# Fitting a minibinder to Soj

The starting design is a 66-residue minibinder with two helices and no reliably predicted position on its target, the sporulation initiation inhibitor protein Soj from Borreliaceae. Every structure and outcome here is computed, and none is measured.

Target: MKIISVINQKGGVGKTTSAINISYSMTLLNKKILLIDIDSQGNSTSGTNTSERITENSSYELINKKIKVKPLNHFKLDIIPSSIKLALLEKELINELSRENFLKNALTLYEKDKYDFIIIDCPPTLSILTINALIASNYLLIPIETEFFAFEGINQLIDTINTVKQINKTLEIAGVFINKYDIRNKTKEKYVSSLKKVFKEKLLNTKIRKNITISKSQEAKMPVYEYDKESNAAKDFLELSKEIINIIKE

Starting binder: SPTREELLNIAIKAIRRAAKNFDAEMEAVANMPDLSDEDRKEAKERIKKAYAQAVFFPYQLYLYAR

Predicted starting complex, target first:
Amino acid sequence: MKIISVINQKGGVGKTTSAINISYSMTLLNKKILLIDIDSQGNSTSGTNTSERITENSSYELINKKIKVKPLNHFKLDIIPSSIKLALLEKELINELSRENFLKNALTLYEKDKYDFIIIDCPPTLSILTINALIASNYLLIPIETEFFAFEGINQLIDTINTVKQINKTLEIAGVFINKYDIRNKTKEKYVSSLKKVFKEKLLNTKIRKNITISKSQEAKMPVYEYDKESNAAKDFLELSKEIINIIKE
Amino acid sequence: SPTREELLNIAIKAIRRAAKNFDAEMEAVANMPDLSDEDRKEAKERIKKAYAQAVFFPYQLYLYAR
């Protein structure tokens, strides 16, 4: 069983849609997947579930109570949804001993063979929740847009990862991938080349193309493959998931 | 598991690196000749946010380990 956190250097890069659609695409590749939403804004929860009534089977209970939570099922995907109570968790944990290990310890309650991968959708900040995810994880996935400011803060992200690796020594970047890629905008190719220089072999080959179908599938609260399996977006996430599985298998 | 002394050293080094990255990125943005005033302001705000994010966890380690 491998634990993979999806993180980014800033909000708005499609982290949540990537977490959902990578997770679902892995189920299409016959992997048993648990998606855990630890963002108090609940974007993965909203994209897969419409209920505000999820109060006792959430990532809040998983982290705060350190108990085995029964996942919800959405299509083929098992999901531990977020809760608005996650916003209080940093305050509730501030004085707890080993507060950075709560998620790691809670995940040991799951049977080793139940899931091939646990995917954690992290908040867009480096809160105690994100630190819990990083310390619990074997691998990181980092969606990046090719935009003018793509490199601001990139060294801070790399150094944060390296700091956490001193505590979680097995943590590795599985990959960095380009999201919202516009094949028609050739001026962005210089940003792709620059990302390649920074991340080298960690920059994945598969790019997720910009596609209105992705936002439409999120509004419909379903994976893009279920919304339109013939879309470029469905194909891109499937190819990305194949690439990720091959890297982690090695 | 890391000792208190090891955690303190990890925290101090991480804070120093974050400050170094902040200074380098702010200087790089200041020296870019082709940025509009608005793009330069946005770049600086992103650098500030990245710095704040980068020091959060090391500072918590520092408070714990000091």

Each mutant is built from, and compared with, the best binder so far: the incumbent.

## 1. p.Ala18Ser and p.Gln53Arg

Problem: Neither original residue has a dependable target partner. What does a more polar side chain on each helix do?

Solution: The pair is expected to hurt. The binder's position stays uncertain, so contacts cannot explain why.

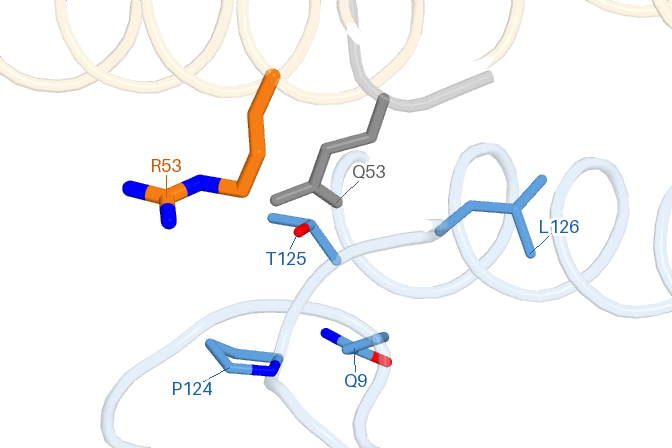
p.Gln53Arg, with the old side chain gray, the new one orange, and target Gln9, Pro124, Thr125 and Leu126 blue. Here and below, any dashes link polar atoms that lie close in one sampled model; some don't hold up in repeat predictions, and the text doesn't count them.

## 2. p.Ile10Ser and p.Gln53Val

Problem: Again without established contacts, what if the first helix gives up a hydrophobic residue and the second gains one?

Solution: Computed binding goes down. No settled interface emerges, and neither substitution can be singled out.

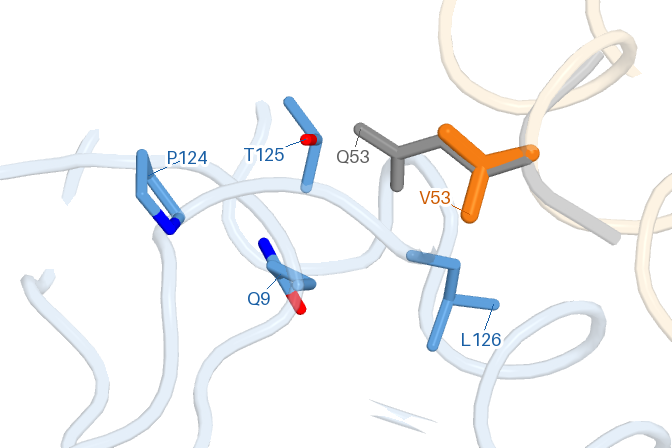
p.Gln53Val near target Gln9, Pro124, Thr125 and Leu126.

## 3. p.Asn31Asp

Problem: Binder Asn31, in the first helix, has no known partner. Does a negative charge matter here?

Solution: Predicted binding is essentially unchanged and the placement remains unresolved. The starting design stays the incumbent.

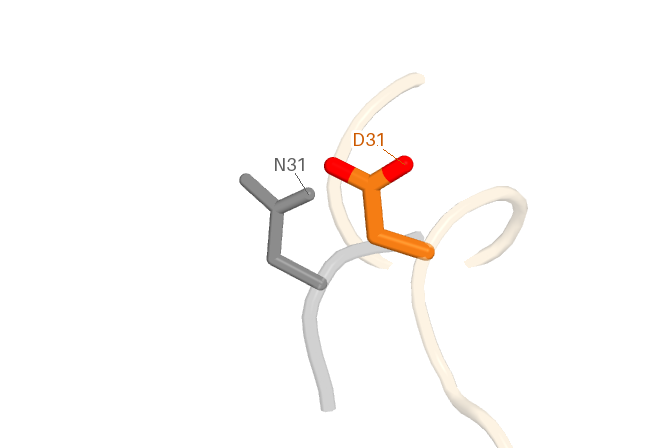
p.Asn31Asp, with no target residue near enough to draw.

## 4. p.Pro58Tyr and p.Tyr59Lys

Problem: These second-helix neighbors also lack defined contacts. What follows from replacing both?

Solution: Computed binding goes up sharply, making this the incumbent. Binder Tyr58 rests against target Thr160 and Thr163, hydrogen-bonding to the side chain and backbone of Thr160, while binder Lys59 finds no lasting partner. Removing proline may also steady the helix, though this mutant cannot separate the substitutions.

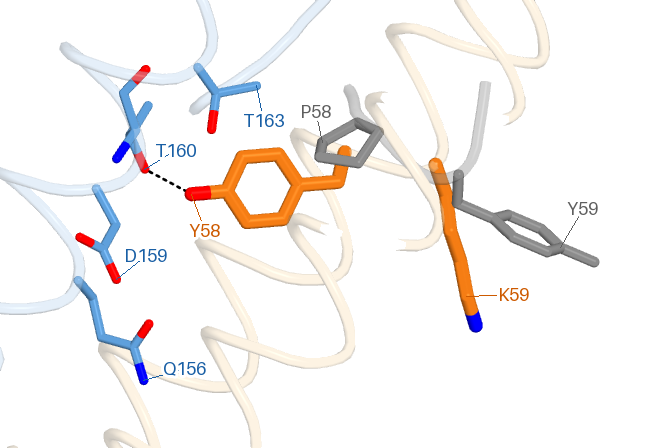
p.Pro58Tyr and p.Tyr59Lys with target Gln156, Asp159, Thr160 and Thr163.

## 5. p.Tyr58Ala

Problem: Binder Tyr58 engages both target threonines. How does small, helix-friendly alanine compare?

Solution: The predicted effect is negative. Alanine keeps no consistent contact, suggesting that tyrosine's ring and hydroxyl contribute something beyond the absence of proline.

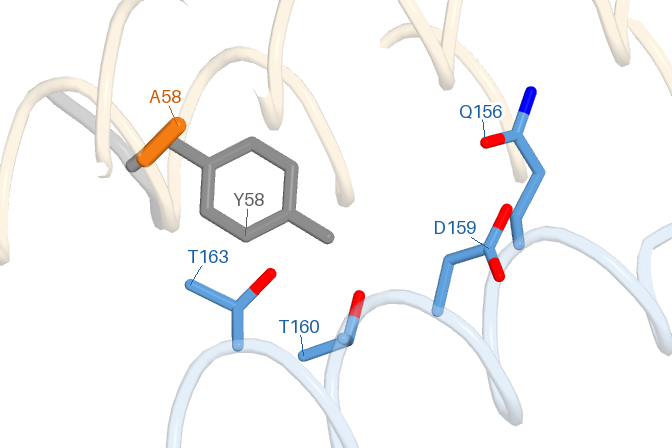
p.Tyr58Ala facing target Thr160 and Thr163.

## 6. p.Tyr64Lys

Problem: Binder Tyr64 lies against target Glu90, Arg99 and Ile128, its backbone hydrogen-bonded to Arg99. What does lysine do here?

Solution: Computed binding holds level, and the incumbent stays. Lysine has no persistent contact, so tyrosine's interactions probably add little overall.

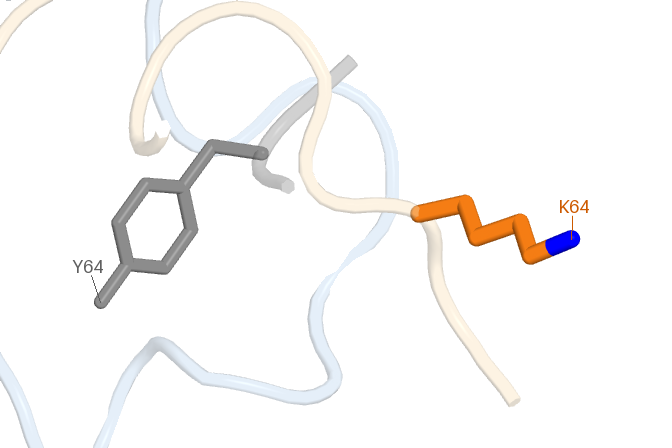
p.Tyr64Lys, with the old binder overlaid on the new pose and no target residue within drawing range.

## 7. p.Asn21Ile

Problem: Binder Asn21 touches target Asn155 and Gln156 and hydrogen-bonds to Gln156 and Asp159. How does a nonpolar replacement fare?

Solution: It is expected to help greatly and is carried forward. Isoleucine nestles against all three residues, and binder Ala50 now meets target Gln156. Close packing and better helix propensity plausibly outweigh hydrogen bonds for which water competes.

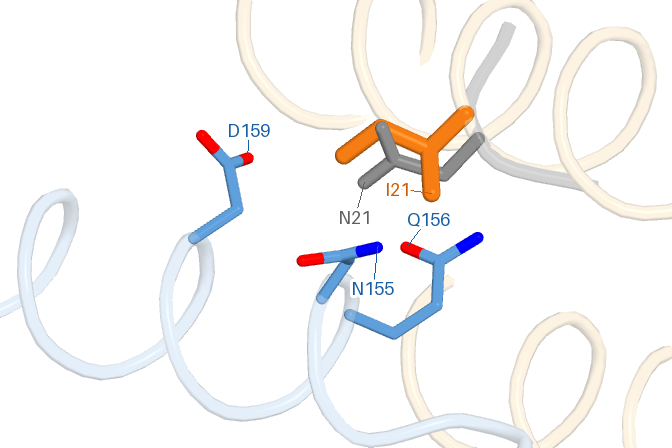
p.Asn21Ile beside target Asn155, Gln156 and Asp159.

## 8. p.Ala43Lys

Problem: Binder Ala43, in the second helix, touches target Phe149 and Glu152. What comes of a long, positive side chain?

Solution: The predicted effect is positive, giving a new incumbent. Lysine keeps both contacts, reaches target Phe148 and forms a salt bridge with Glu152, a likely source of the gain. Elsewhere, binder Arg4, Asp39 and Gln60 pick up target Glu100, Phe148 and Ile131, respectively.

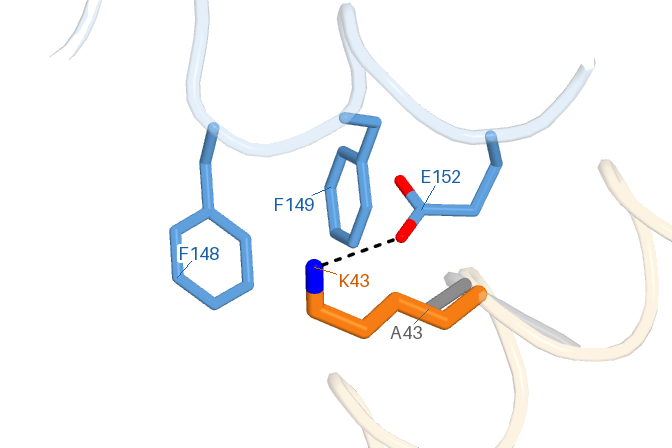
p.Ala43Lys with target Phe148, Phe149 and Glu152.

## 9. p.Leu7Asn

Problem: Binder Leu7, early in the first helix, leans on target Ile167. What about a polar residue of similar size?

Solution: Computed binding goes down. Asparagine loses that contact, and binder Pro2, Arg4 and Gln60 also lose interactions. An amide is probably a poor partner for the target's hydrophobic isoleucine.

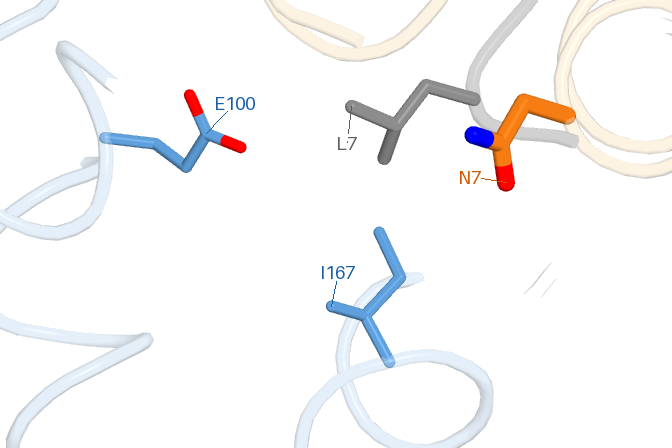
p.Leu7Asn near target Glu100 and Ile167.

## 10. p.Tyr64Ile

Problem: In this incumbent, binder Tyr64 touches target Arg99 and hydrogen-bonds to the backbone of target Leu93. How does a branched hydrocarbon compare?

Solution: The substitution is expected to help and joins the incumbent. Isoleucine fits among target Arg99, Glu100, Ile128 and Ile131, and the backbone of binder Leu63 hydrogen-bonds to Arg99. Its compact shape seems to suit the target's isoleucines.

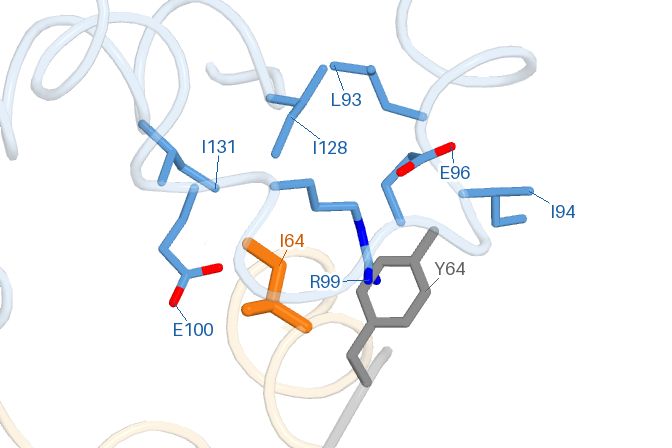
p.Tyr64Ile among target Leu93, Arg99, Glu100, Ile128 and Ile131.

## 11. p.Ile64Lys

Problem: With binder Ile64 now occupying that patch, what is the effect of lysine?

Solution: Computed binding goes down steeply. Lysine only grazes target Ile94, while binder Phe56 and Gln60 lose target Leu126 and Ile131. Lysine earlier matched tyrosine, but now it displaces packing that is apparently worth much more.

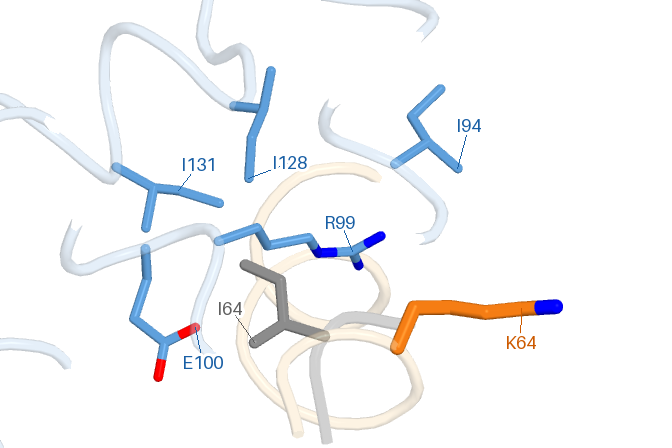
p.Ile64Lys with target Ile94, Arg99, Ile128 and Ile131.

## 12. p.Arg17Met

Problem: Binder Arg17, in the first helix, forms a salt bridge with target Asp159 and a hydrogen bond with Thr163. What happens with a long, uncharged replacement?

Solution: The predicted effect is strongly negative. The binder shifts, methionine lands against target Glu152, and binder Pro2 and Leu7 leave target Ile167. Arginine's polar links likely hold the helix in register.

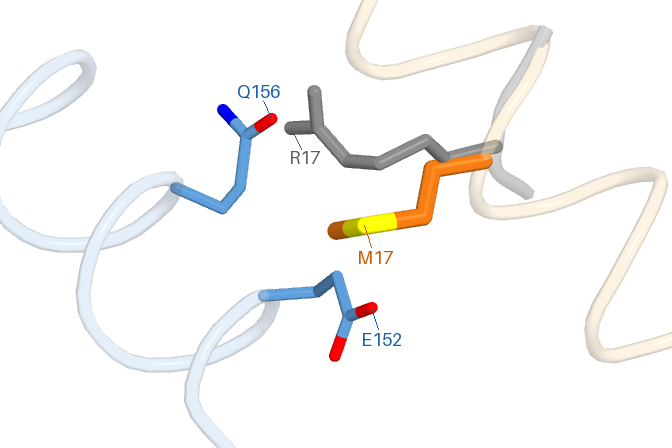
p.Arg17Met near target Glu152 and Gln156, with the old binder overlaid on the new pose.

## 13. p.Arg17Glu and p.Ala50Arg

Problem: Binder Arg17 pairs with target Asp159, while binder Ala50 sits against target Gly153 and Gln156. What if one charge is reversed and another added?

Solution: Together they are expected to hurt badly. Binder Arg50 gains a salt bridge to target Glu152, but binder Glu17 meets target Asp159 without arginine's bonds. Charge repulsion is a plausible cause, as is crowding at position 50.

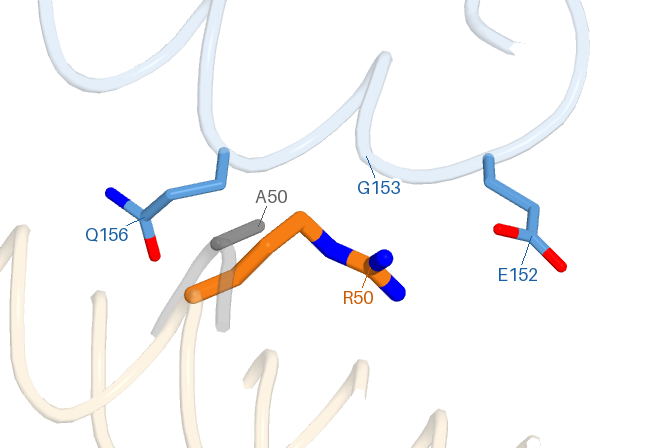
p.Ala50Arg beside target Glu152, Gly153 and Gln156.

## 14. p.Leu7Phe and p.Ala54Met

Problem: Binder Leu7 and Ala54 touch target Ile167 and Gln156, respectively. What does enlarging both do?

Solution: Computed binding goes down. Phenylalanine adds target Glu100 and methionine adds target Asp159, and binder Tyr58 gains hydrogen bonds, but binder Ala18, Ala50 and Gln60 lose interactions. Bulk at either site may disturb the surrounding fit.

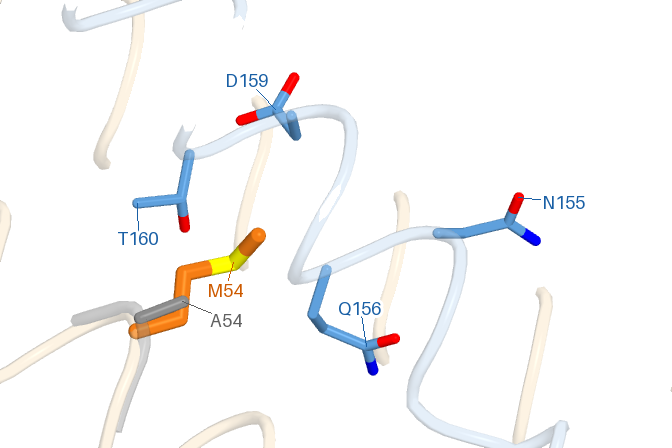
p.Ala54Met with target Asn155, Gln156, Asp159 and Thr160.

## 15. p.Ile64Trp

Problem: Binder Ile64 contacts target Arg99, Glu100, Ile128 and Ile131. How does a large aromatic fare there?

Solution: The predicted effect is negative. Tryptophan retains all but Glu100, and binder Gln60 loses target Ile131. Shape appears to matter here alongside hydrophobicity.

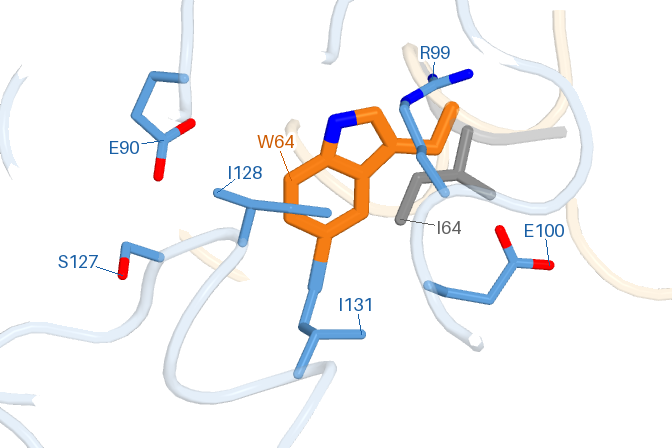
p.Ile64Trp among target Arg99, Glu100, Ile128 and Ile131.

## 16. p.Tyr58Ala and p.Ile64Tyr

Problem: Binder Tyr58 meets target Thr160 and Thr163, and binder Ile64 fills the patch around target Ile128. What if one ring is removed and the other restored?

Solution: Computed binding goes far down. Alanine makes no stable contact, and tyrosine misses target Glu100. Both probably contribute, since each is the less favored residue in an earlier single substitution.

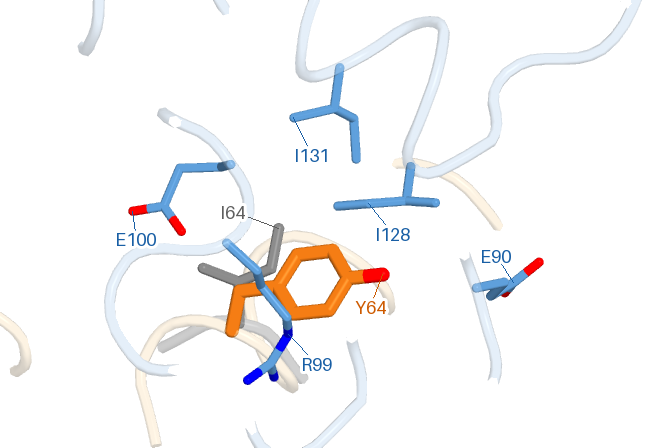
p.Ile64Tyr with target Glu90, Arg99, Glu100, Ile128 and Ile131.

## 17. p.Ile10Asn and p.Ile21Gln

Problem: Binder Ile10 touches target Gln166, and binder Ile21 covers target Asn155, Gln156 and Asp159. How do amides fare against these polar partners?

Solution: This mutant is expected to hurt severely. Asparagine hydrogen-bonds to target Gln166, but glutamine merely brushes target Glu152, and the binder shifts, breaking its Arg17 hydrogen bond to target Thr163. Lost packing at position 21 may contribute, though its effect is not isolated.

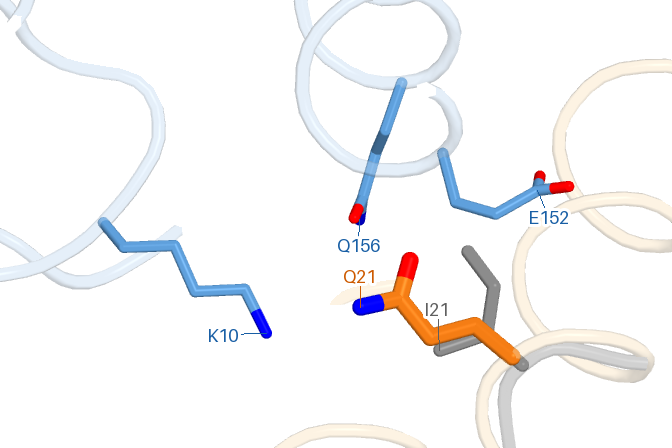
p.Ile21Gln near target Lys10, Glu152 and Gln156, with the old binder overlaid on the new pose.

## What Soj wants from a binder

The best design is mutant 10, carrying p.Asn21Ile, p.Ala43Lys, p.Pro58Tyr, p.Tyr59Lys and p.Tyr64Ile. Its predicted binding far exceeds the starting design's, and its interface is modelled with confidence.

Final binder: SPTREELLNIAIKAIRRAAKIFDAEMEAVANMPDLSDEDRKEKKERIKKAYAQAVFFYKQLYLIAR

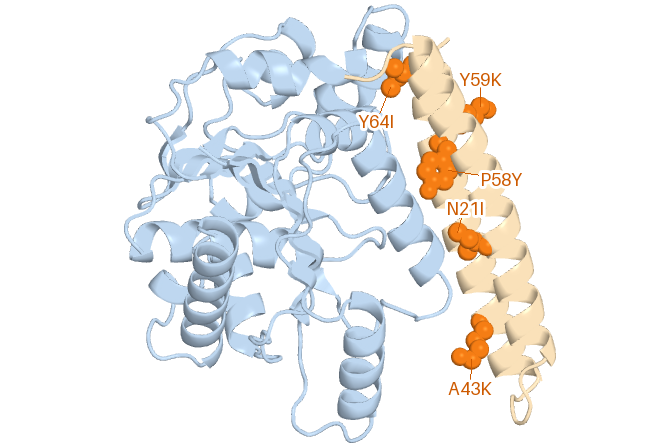
The final complex, with the target pale blue, the binder pale orange and the substituted side chains as orange spheres.

Along the target stretch from Glu152 to Thr163, the predictions favor positive charges opposite acids: binder Arg17 at Asp159 and binder Lys43 at Glu152. They also favor binder Ile21 against target Asn155, Gln156 and Asp159, and binder Tyr58 hydrogen-bonded to target Thr160.

On the hydrophobic patches, they prefer medium-sized aliphatic side chains: binder Leu7 at target Ile167, and binder Ile64 at target Ile128 and Ile131. Binder Phe56, Phe57 and Leu61 also line the modelled interface, though no mutant tests them.

The predictions argue against losing the binder's Arg17 or Tyr58, making position 7 polar, or trading Ile64 for lysine or an aromatic. Extra bulk at positions 50 and 54 also looks risky, but that evidence comes only from paired substitutions.